Antibody Fv designs against ribosomal protein bS20

The target was small ribosomal subunit protein bS20 from Cytomitobacter: MANHTATKKRIRRDLKVRKSNKHDMSKLRTVVKSLKKSIENKENNADLFRKTQAYISKCGQKRIIHPANADRKISKLSKMFHSTV

The starting Fv, numbered sequentially along each chain: VH: EVQLQESGPSLVKPSQTLSLTCSVTGDSKKRRYRSWIRKFPGNKLEYMGYITRSGSPYYHPSLKSRISITRDTSKNQHYLQLSSVTTEDTATYYCANYTGDYWGEGTLVTVSA VL: DIVLTQSPATLSVTPGDSVSLSCRASQSVYSLLHWYQQKSHESPRLLIKYANTLQSGIPSRFSGSGSGTDFTLSINSVETEDFGMYFCQQIFGDPWTFGGGTKLEIK

Structure prediction before any mutation:
Amino acid sequence: MANHTATKKRIRRDLKVRKSNKHDMSKLRTVVKSLKKSIENKENNADLFRKTQAYISKCGQKRIIHPANADRKISKLSKMFHSTV
Amino acid sequence: EVQLQESGPSLVKPSQTLSLTCSVTGDSKKRRYRSWIRKFPGNKLEYMGYITRSGSPYYHPSLKSRISITRDTSKNQHYLQLSSVTTEDTATYYCANYTGDYWGEGTLVTVSA
Amino acid sequence: DIVLTQSPATLSVTPGDSVSLSCRASQSVYSLLHWYQQKSHESPRLLIKYANTLQSGIPSRFSGSGSGTDFTLSINSVETEDFGMYFCQQIFGDPWTFGGGTKLEIK
């Protein structure tokens, strides 16, 4: 029979990781939304742009999103921002 | 056609402040991000910083304590001040737009006693 | 700082040759890399934005490729006007940095 203690440890670890990833995904969506709104309003906020890029990159490194998805987001948002400045 | 032109002294003594002006013509967007870049002897380029649409500057971290980038939108000009210069600041100085589409002709500034 | 290493430092070719210039980043810069040409006594000229987007007015013999850490500028059938310095620039990390350049010269 499988080790009941090992199964419980795996379940607790999975729940902890899922909660952390949900938090990071929510923050990522909020930051990207804020940047897109800033661009639409022609606020040209270079500081927000640079911080958003760094956070997306960090999320890719942490595998919160796939590294290829991080690449696409960074490239797309950079082109969007630079078209306004 | 957008044109940028640097002006200022070509010789500066150590410990003094290097001051340059960039004049922009042919660009109706007078609040476009503007930047300064320099090229050292030996072909090393350094992006020094820029001034944003709101007028807030952004500086290369190694220069932050002694650089100032400002602008006058009514004249379509932006300015570089680099304080406490040494011979290591000898370079050709360029003004440009933020994304590098337009560059000035460049001006050589020599720092020498 | 993100270091961009360009190779070779000097590339000697005959007009008509096709060449590739390399730019390697010390960490991923995604696709946020530009290529510039600088001829003697001129200011830099932007050739390629975002690794592969050819700029208006640049001959179609120029192209760019790569992402992440490895980037290439290609010139099909080099013309005499193409000789000079070529620089890559990353616009991802703070500060923005340039490579040391590749000199393209006539053999």
């Amino acid at each position: 029979m499988a080790n009941h203690t090992a199964t419980k440890k795996r379940i607790r670890r999975d729940l902890k990781v899922r909660k952390s990833n949900k938090h990071d995904m929510s923050k990522l969506r909020t930051v990207v939304k804020s940047l897109k709104k800033s661009i639409e309003n022609k606020e040209n906020n270079a500081d927000l742009f640079r911080k958003t890029q760094a956070y997306i990159s960090k999320c890719g490194q942490k595998r919160i999103i796939h590294p290829a998805n991080a690449d696409r987001k960074i490239s797309k948002l950079s082109k969007m921002f630079h078209s306004t400045v | 056609e957008v044109q940028l032109q640097e002006s200022g002294p070509s010789l500066v003594k150590p410990s003094q402040t290097l001051s340059l002006t960039c004049s922009v013509t042919g660009d109706s967007k007078k609040r476009r991000y503007r930047s300064w870049i320099r090229k050292f002897p030996g072909n090393k380029l350094e992006y020094m910083g820029y001034i944003t649409r709101s007028g807030s500057p952004y500086y290369h971290p190694s220069l932050k304590s002694r650089i100032s980038i400002t602008r006058d939108t009514s004249k379509n000009q932006h300015y570089l001040q680099l304080s406490s210069v040494t011979t290591e600041d000898t370079a050709t100085y360029y003004c440009a737009n933020y994304t590098g589409d337009y560059w000035g002709e460049g001006t050589l500034v020599t720092v020498s006693a | 700082d993100i270091v961009l290493t360009q190779s070779p430092a000097t590339l000697s070719v005959t007009p008509g040759d096709s060449v590739s210039l390399s730019c390697r980043a010390s960490q991923s810069v995604y696709s946020l890399l530009h290529w510039y040409q600088q001829k003697s006594h001129e200011s830099p000229r932007l050739l390629i934005k975002y690794a592969n987007t050819l700029q208006s007015g640049i001959p179609s013999r120029f192209s760019g490729s790569g992402s992440g850490t490895d980037f290439t500028l290609s010139i099909n059938s080099v013309e005499t006007e193409d000789f000079g310095m070529y620089f890559c620039q990353q616009i991802f990390g703070d500060p923005w940095t340039f490579g040391g350049g590749t000199k393209l010269e006539i053999k």

All structures and outcomes were inferred from computational predictions, and none was measured.

Under heavy-chain Tyr50Ser, in CDR-H2, the predicted interface became far weaker. The tyrosine had rested against target Ala46, whereas the serine candidate could not be placed reliably on the target. Serine was probably too small to fill the space left by the ring, and the starting design remained the parent sequence.

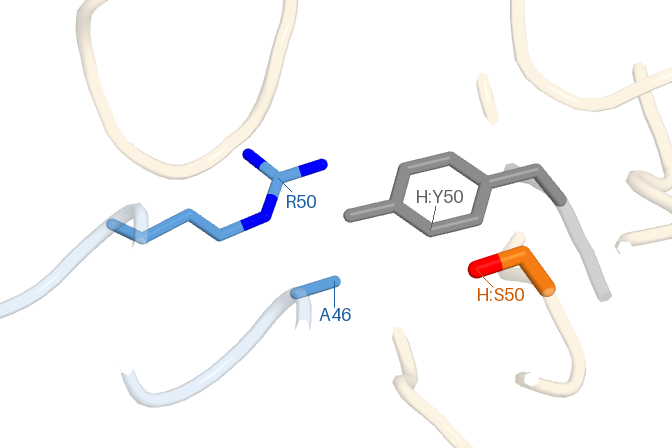
Heavy-chain Tyr50Ser near target Ala46 and Arg50, with the old side chain gray, the new one orange and target residues blue. These views use one predicted model apiece and draw its polar contacts as dashes; only those that persist from model to model count as bonds in the text.

The expected effect of light-chain Leu32Glu, in CDR-L1, on affinity was beneficial. Leucine had packed against Ile74 and Ser78 on a target helix. Glutamate kept the Ile74 contact and hydrogen-bonded to Ser78, suggesting that a carbon stem with a polar tip suited this mixed surface. This candidate became the parent sequence.

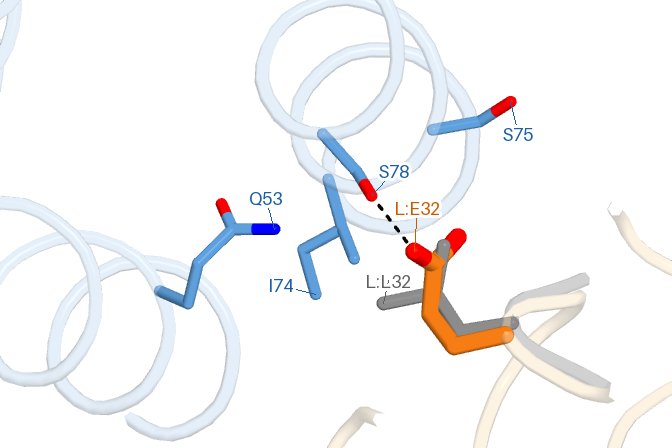
Light-chain Leu32Glu with target Gln53, Ile74, Ser75 and Ser78.

Light-chain Asp94Ser, in CDR-L3, produced much weaker predicted binding and was dropped. Aspartate only grazed target Arg50 in the parent sequence, although the pair had formed a salt bridge in the starting design. Serine left the binding arrangement uncertain, perhaps because the negative charge mattered even without close contact.

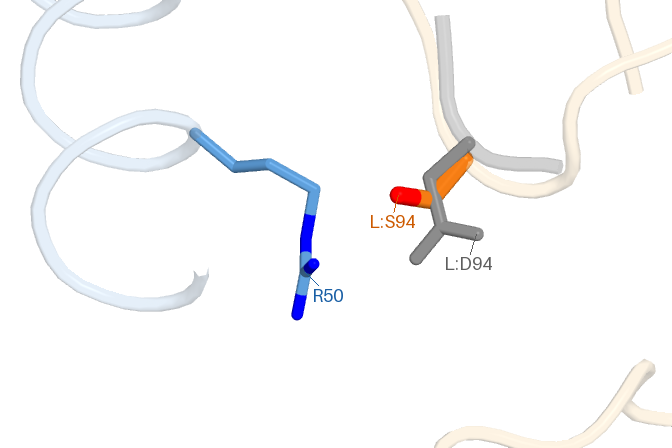
Light-chain Asp94Ser beside target Arg50.

For heavy-chain Tyr33Asn, in CDR-H1, predicted affinity declined steeply from the parent sequence. Tyrosine had hydrogen-bonded to the backbone of target Asn44 and lain against Asn44, Ala46, Phe81 and Val85. No dependable complex emerged with asparagine, which presumably could not span this largely nonpolar patch.

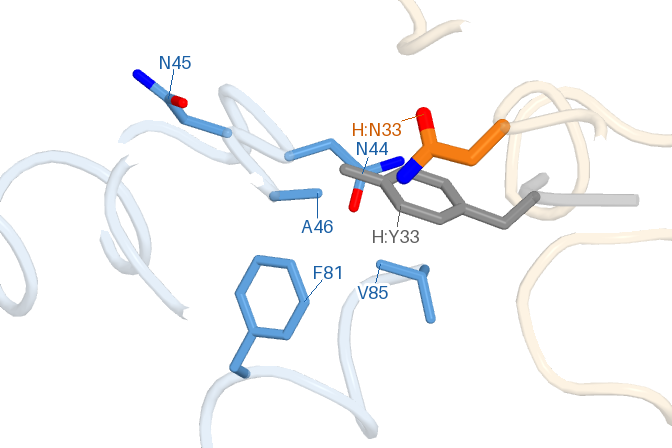
Heavy-chain Tyr33Asn among target Asn44, Ala46, Phe81 and Val85.

Light-chain Ile91Ser, in CDR-L3, was computed to be strongly affinity-reducing. Isoleucine had made only glancing contact with target Ser78 and His82, yet the candidate had no well-defined position on the target. Those contacts did not explain so large a loss, though the isoleucine may have supported the surrounding loops.

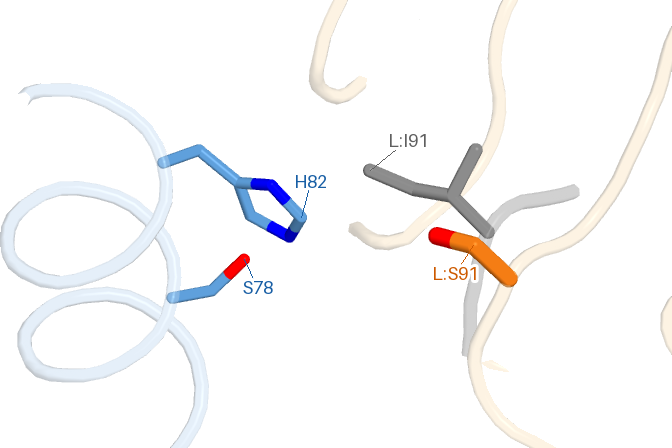
Light-chain Ile91Ser near target Ser78 and His82.

With heavy-chain Thr99Ser, in CDR-H3, the modelled interface became much weaker. Threonine had only brushed target His82 and Val85, but removing its methyl group left no trustworthy complex. Again the direct contacts offered little explanation, and threonine stayed.

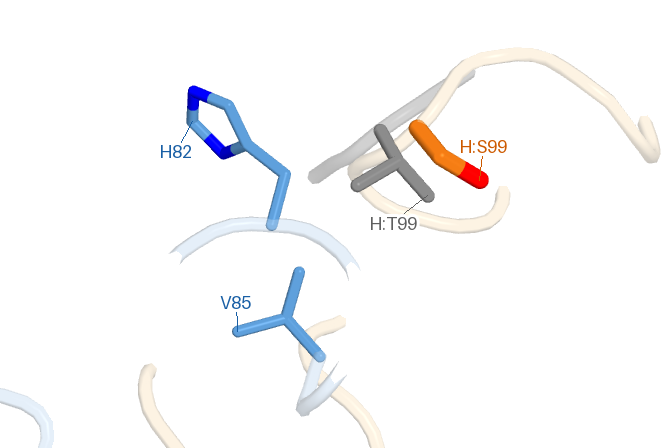
Heavy-chain Thr99Ser near target His82 and Val85.

The predicted effect of light-chain Tyr30Arg, in CDR-L1, on affinity was severely detrimental. Tyrosine had hydrogen-bonded to target Ser57 while covering Ser57, Asp71 and Ile74. Arginine could in principle pair with Asp71, but no convincing arrangement appeared. A flexible, charged side chain was apparently a poor substitute for the ring.

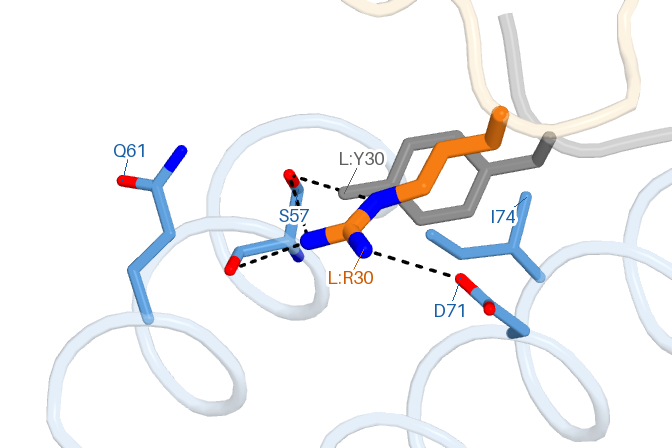
Light-chain Tyr30Arg with target Ser57, Gln61, Asp71 and Ile74.

Light-chain Glu32Ser produced far weaker modelled binding. Glutamate had touched target Ile74 and hydrogen-bonded to Ser78, while the serine candidate's placement was unresolved. Since leucine had also been workable here, the likely problem was reach, which polarity alone could not replace. Glu32 was retained.

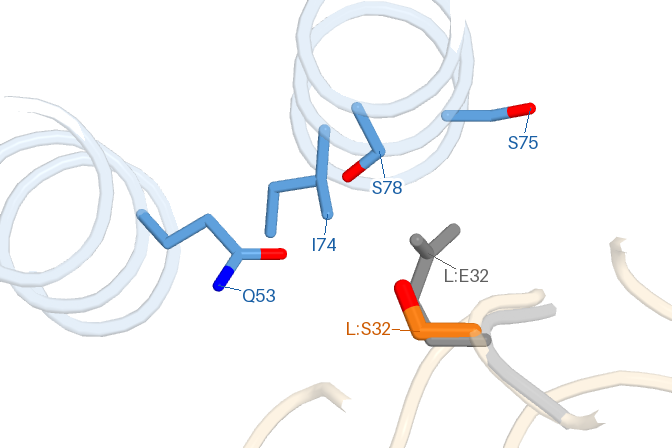
Light-chain Glu32Ser with target Gln53, Ile74, Ser75 and Ser78.

For heavy-chain Tyr50Phe, computed affinity improved over the parent sequence. The tyrosine by then only skimmed target Ala46 and Arg50, whereas phenylalanine packed against both, and heavy-chain Tyr58 gained contacts with target Ala46 and Asp47. Taken with the serine result, this suggested that the ring was useful and sat more snugly without its hydroxyl. The swap was carried forward alongside light-chain Glu32.

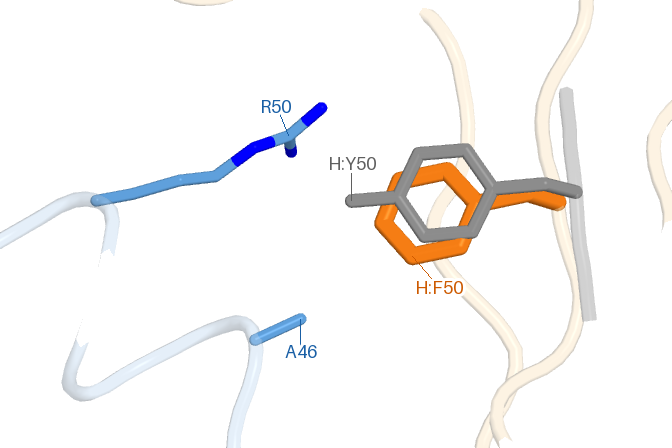
Heavy-chain Tyr50Phe beside target Ala46 and Arg50.

Heavy-chain Tyr33His was predicted to be sharply affinity-reducing. In the parent sequence, tyrosine lay against target Asn44, Phe81 and Val85, with a hydrogen bond between its backbone and that of Val85. Histidine yielded no reliable complex, so a smaller, more polar ring seemed insufficient for this patch.

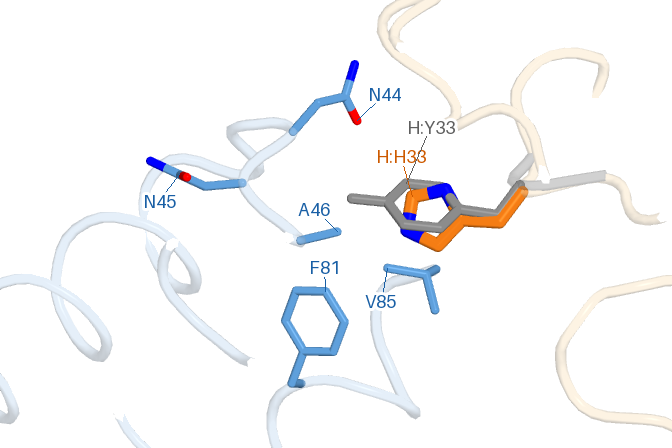
Heavy-chain Tyr33His, laid onto the earlier design's pose, with target Asn44, Ala46, Phe81 and Val85.

Under heavy-chain Ser54His, in CDR-H2, the predicted interface became neither clearly stronger nor weaker. Serine had made no consistent target contact, and histidine added a hydrogen bond to the backbone of target Glu43, in a loop. That bond may merely have replaced one to water. The swap was not kept.

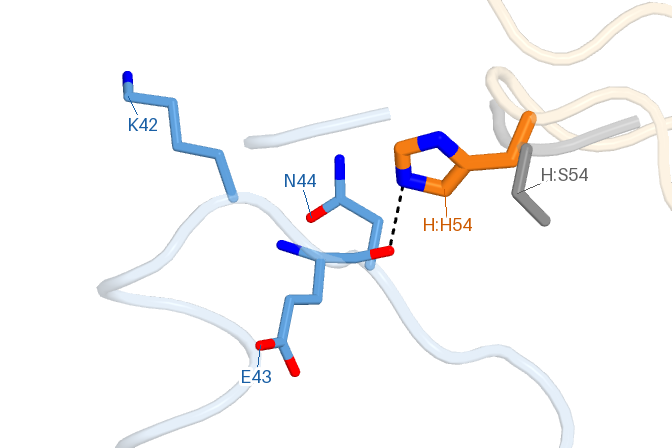
Heavy-chain Ser54His near target Lys42, Glu43 and Asn44.

The expected effect of heavy-chain Tyr33Trp on affinity was highly beneficial. Tryptophan preserved the contacts with target Asn44, Phe81 and Val85, including the backbone hydrogen bond to Val85, and also reached Ala46. Elsewhere, heavy-chain Arg53 gained a hydrogen bond to the backbone of target Lys42, while heavy-chain Phe50 lost its packing against target Arg50. The larger ring probably covered the patch more fully, consistent with the losses under asparagine and histidine. This candidate became the parent sequence.

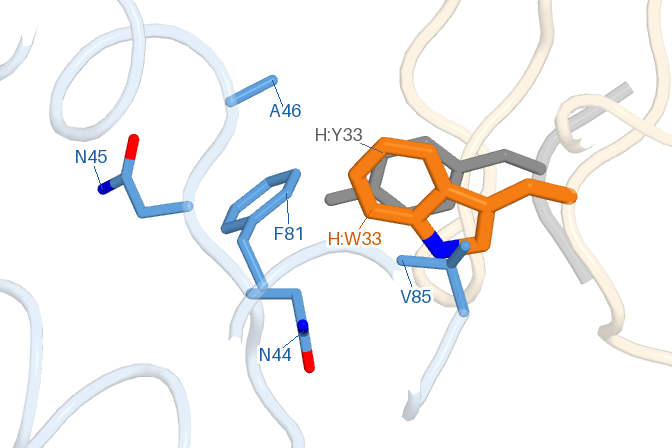
Heavy-chain Tyr33Trp among target Asn44, Ala46, Phe81 and Val85.

Heavy-chain Tyr98Leu, in CDR-H3, produced much weaker predicted binding. Tyrosine had hydrogen-bonded to target His82 and pressed against His82 and Val85. With leucine, the Fv could not be positioned with any certainty. The swap removed both ring and hydroxyl, so their contributions could not be separated.

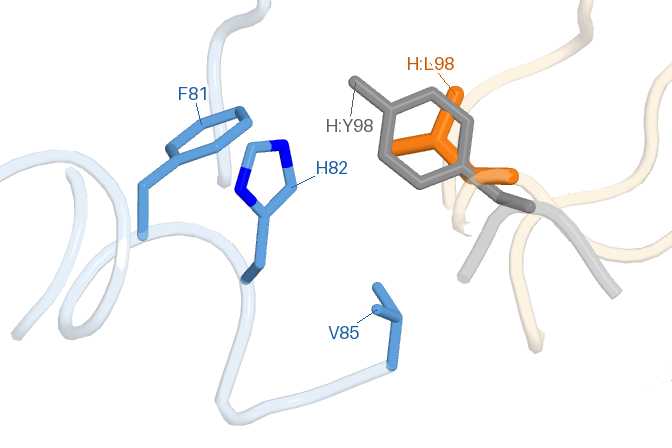
Heavy-chain Tyr98Leu with target Phe81, His82 and Val85.

For light-chain Tyr30His, predicted affinity showed no real departure from the parent sequence. Histidine kept the hydrogen bond to target Ser57 and the packing against Ser57 and Ile74, and exchanged packing against Asp71 for a hydrogen bond. Light-chain Phe92 gained contact with target Ser57, while heavy-chain Tyr98 lost its hydrogen bond to target His82. Unlike arginine, another hydrogen-bonding ring appeared adequate here, but Tyr30 stayed.

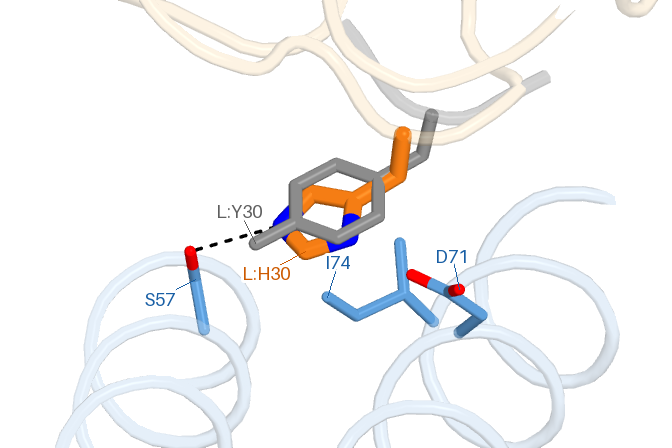
Light-chain Tyr30His with target Ser57, Asp71 and Ile74.

Light-chain Phe92Gly, in CDR-L3, was modelled as heavily affinity-reducing. Phenylalanine had leaned on target Gln53 and Ile74, and the glycine candidate had no credible bound arrangement. Glycine removed that packing surface and may also have loosened the loop, and the swap was discarded.

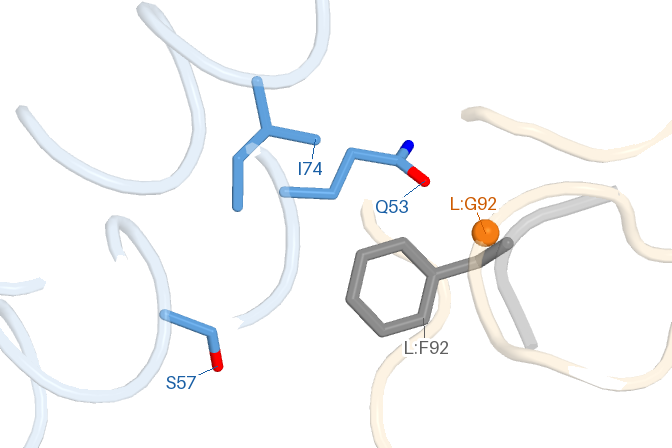
Light-chain Phe92Gly with target Gln53, Ser57 and Ile74.

The best design combined light-chain Leu32Glu with heavy-chain Tyr50Phe and Tyr33Trp. Its interface was modelled with confidence and predicted to be far stronger than that of the starting design.

Its sequence was: VH: EVQLQESGPSLVKPSQTLSLTCSVTGDSKKRRWRSWIRKFPGNKLEYMGFITRSGSPYYHPSLKSRISITRDTSKNQHYLQLSSVTTEDTATYYCANYTGDYWGEGTLVTVSA VL: DIVLTQSPATLSVTPGDSVSLSCRASQSVYSELHWYQQKSHESPRLLIKYANTLQSGIPSRFSGSGSGTDFTLSINSVETEDFGMYFCQQIFGDPWTFGGGTKLEIK

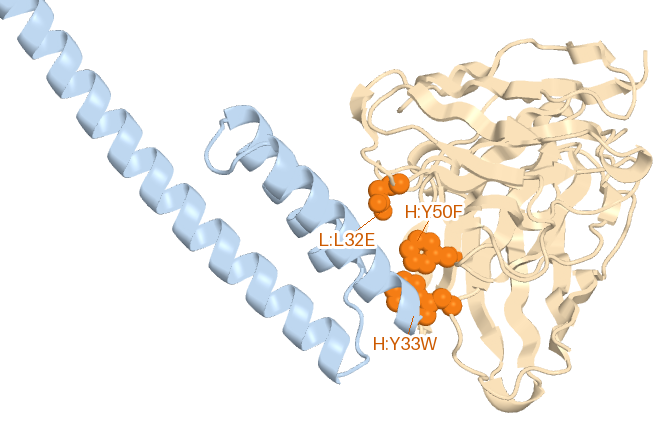
The final complex, with the target pale blue, the binder pale orange and side chains that differ from the start as orange spheres.

On the heavy chain, the predictions favored a large aromatic at position 33, with tryptophan spanning target Asn44, Ala46, Phe81 and Val85. They also favored phenylalanine at 50 against target Ala46, and tyrosine at 98 against target His82 and Val85. On the light chain, they favored a hydrogen-bonding ring at 30 facing target Ser57, glutamate at 32 reaching target Ile74 and Ser78, phenylalanine at 92 over target Gln53 and Ile74, and aspartate at 94 paired with target Arg50. Heavy-chain Arg53 and Tyr58 and light-chain Tyr50 also hydrogen-bonded to the target in the final model, but were never varied.

The predictions disfavored shrinking these side chains to serine, asparagine or glycine wherever that was tried, along with histidine at heavy-chain 33, leucine at heavy-chain 98 and arginine at light-chain 30. They also favored leaving light-chain Ile91 and heavy-chain Thr99 alone, since sparse contact with the target did not make a position safe to swap.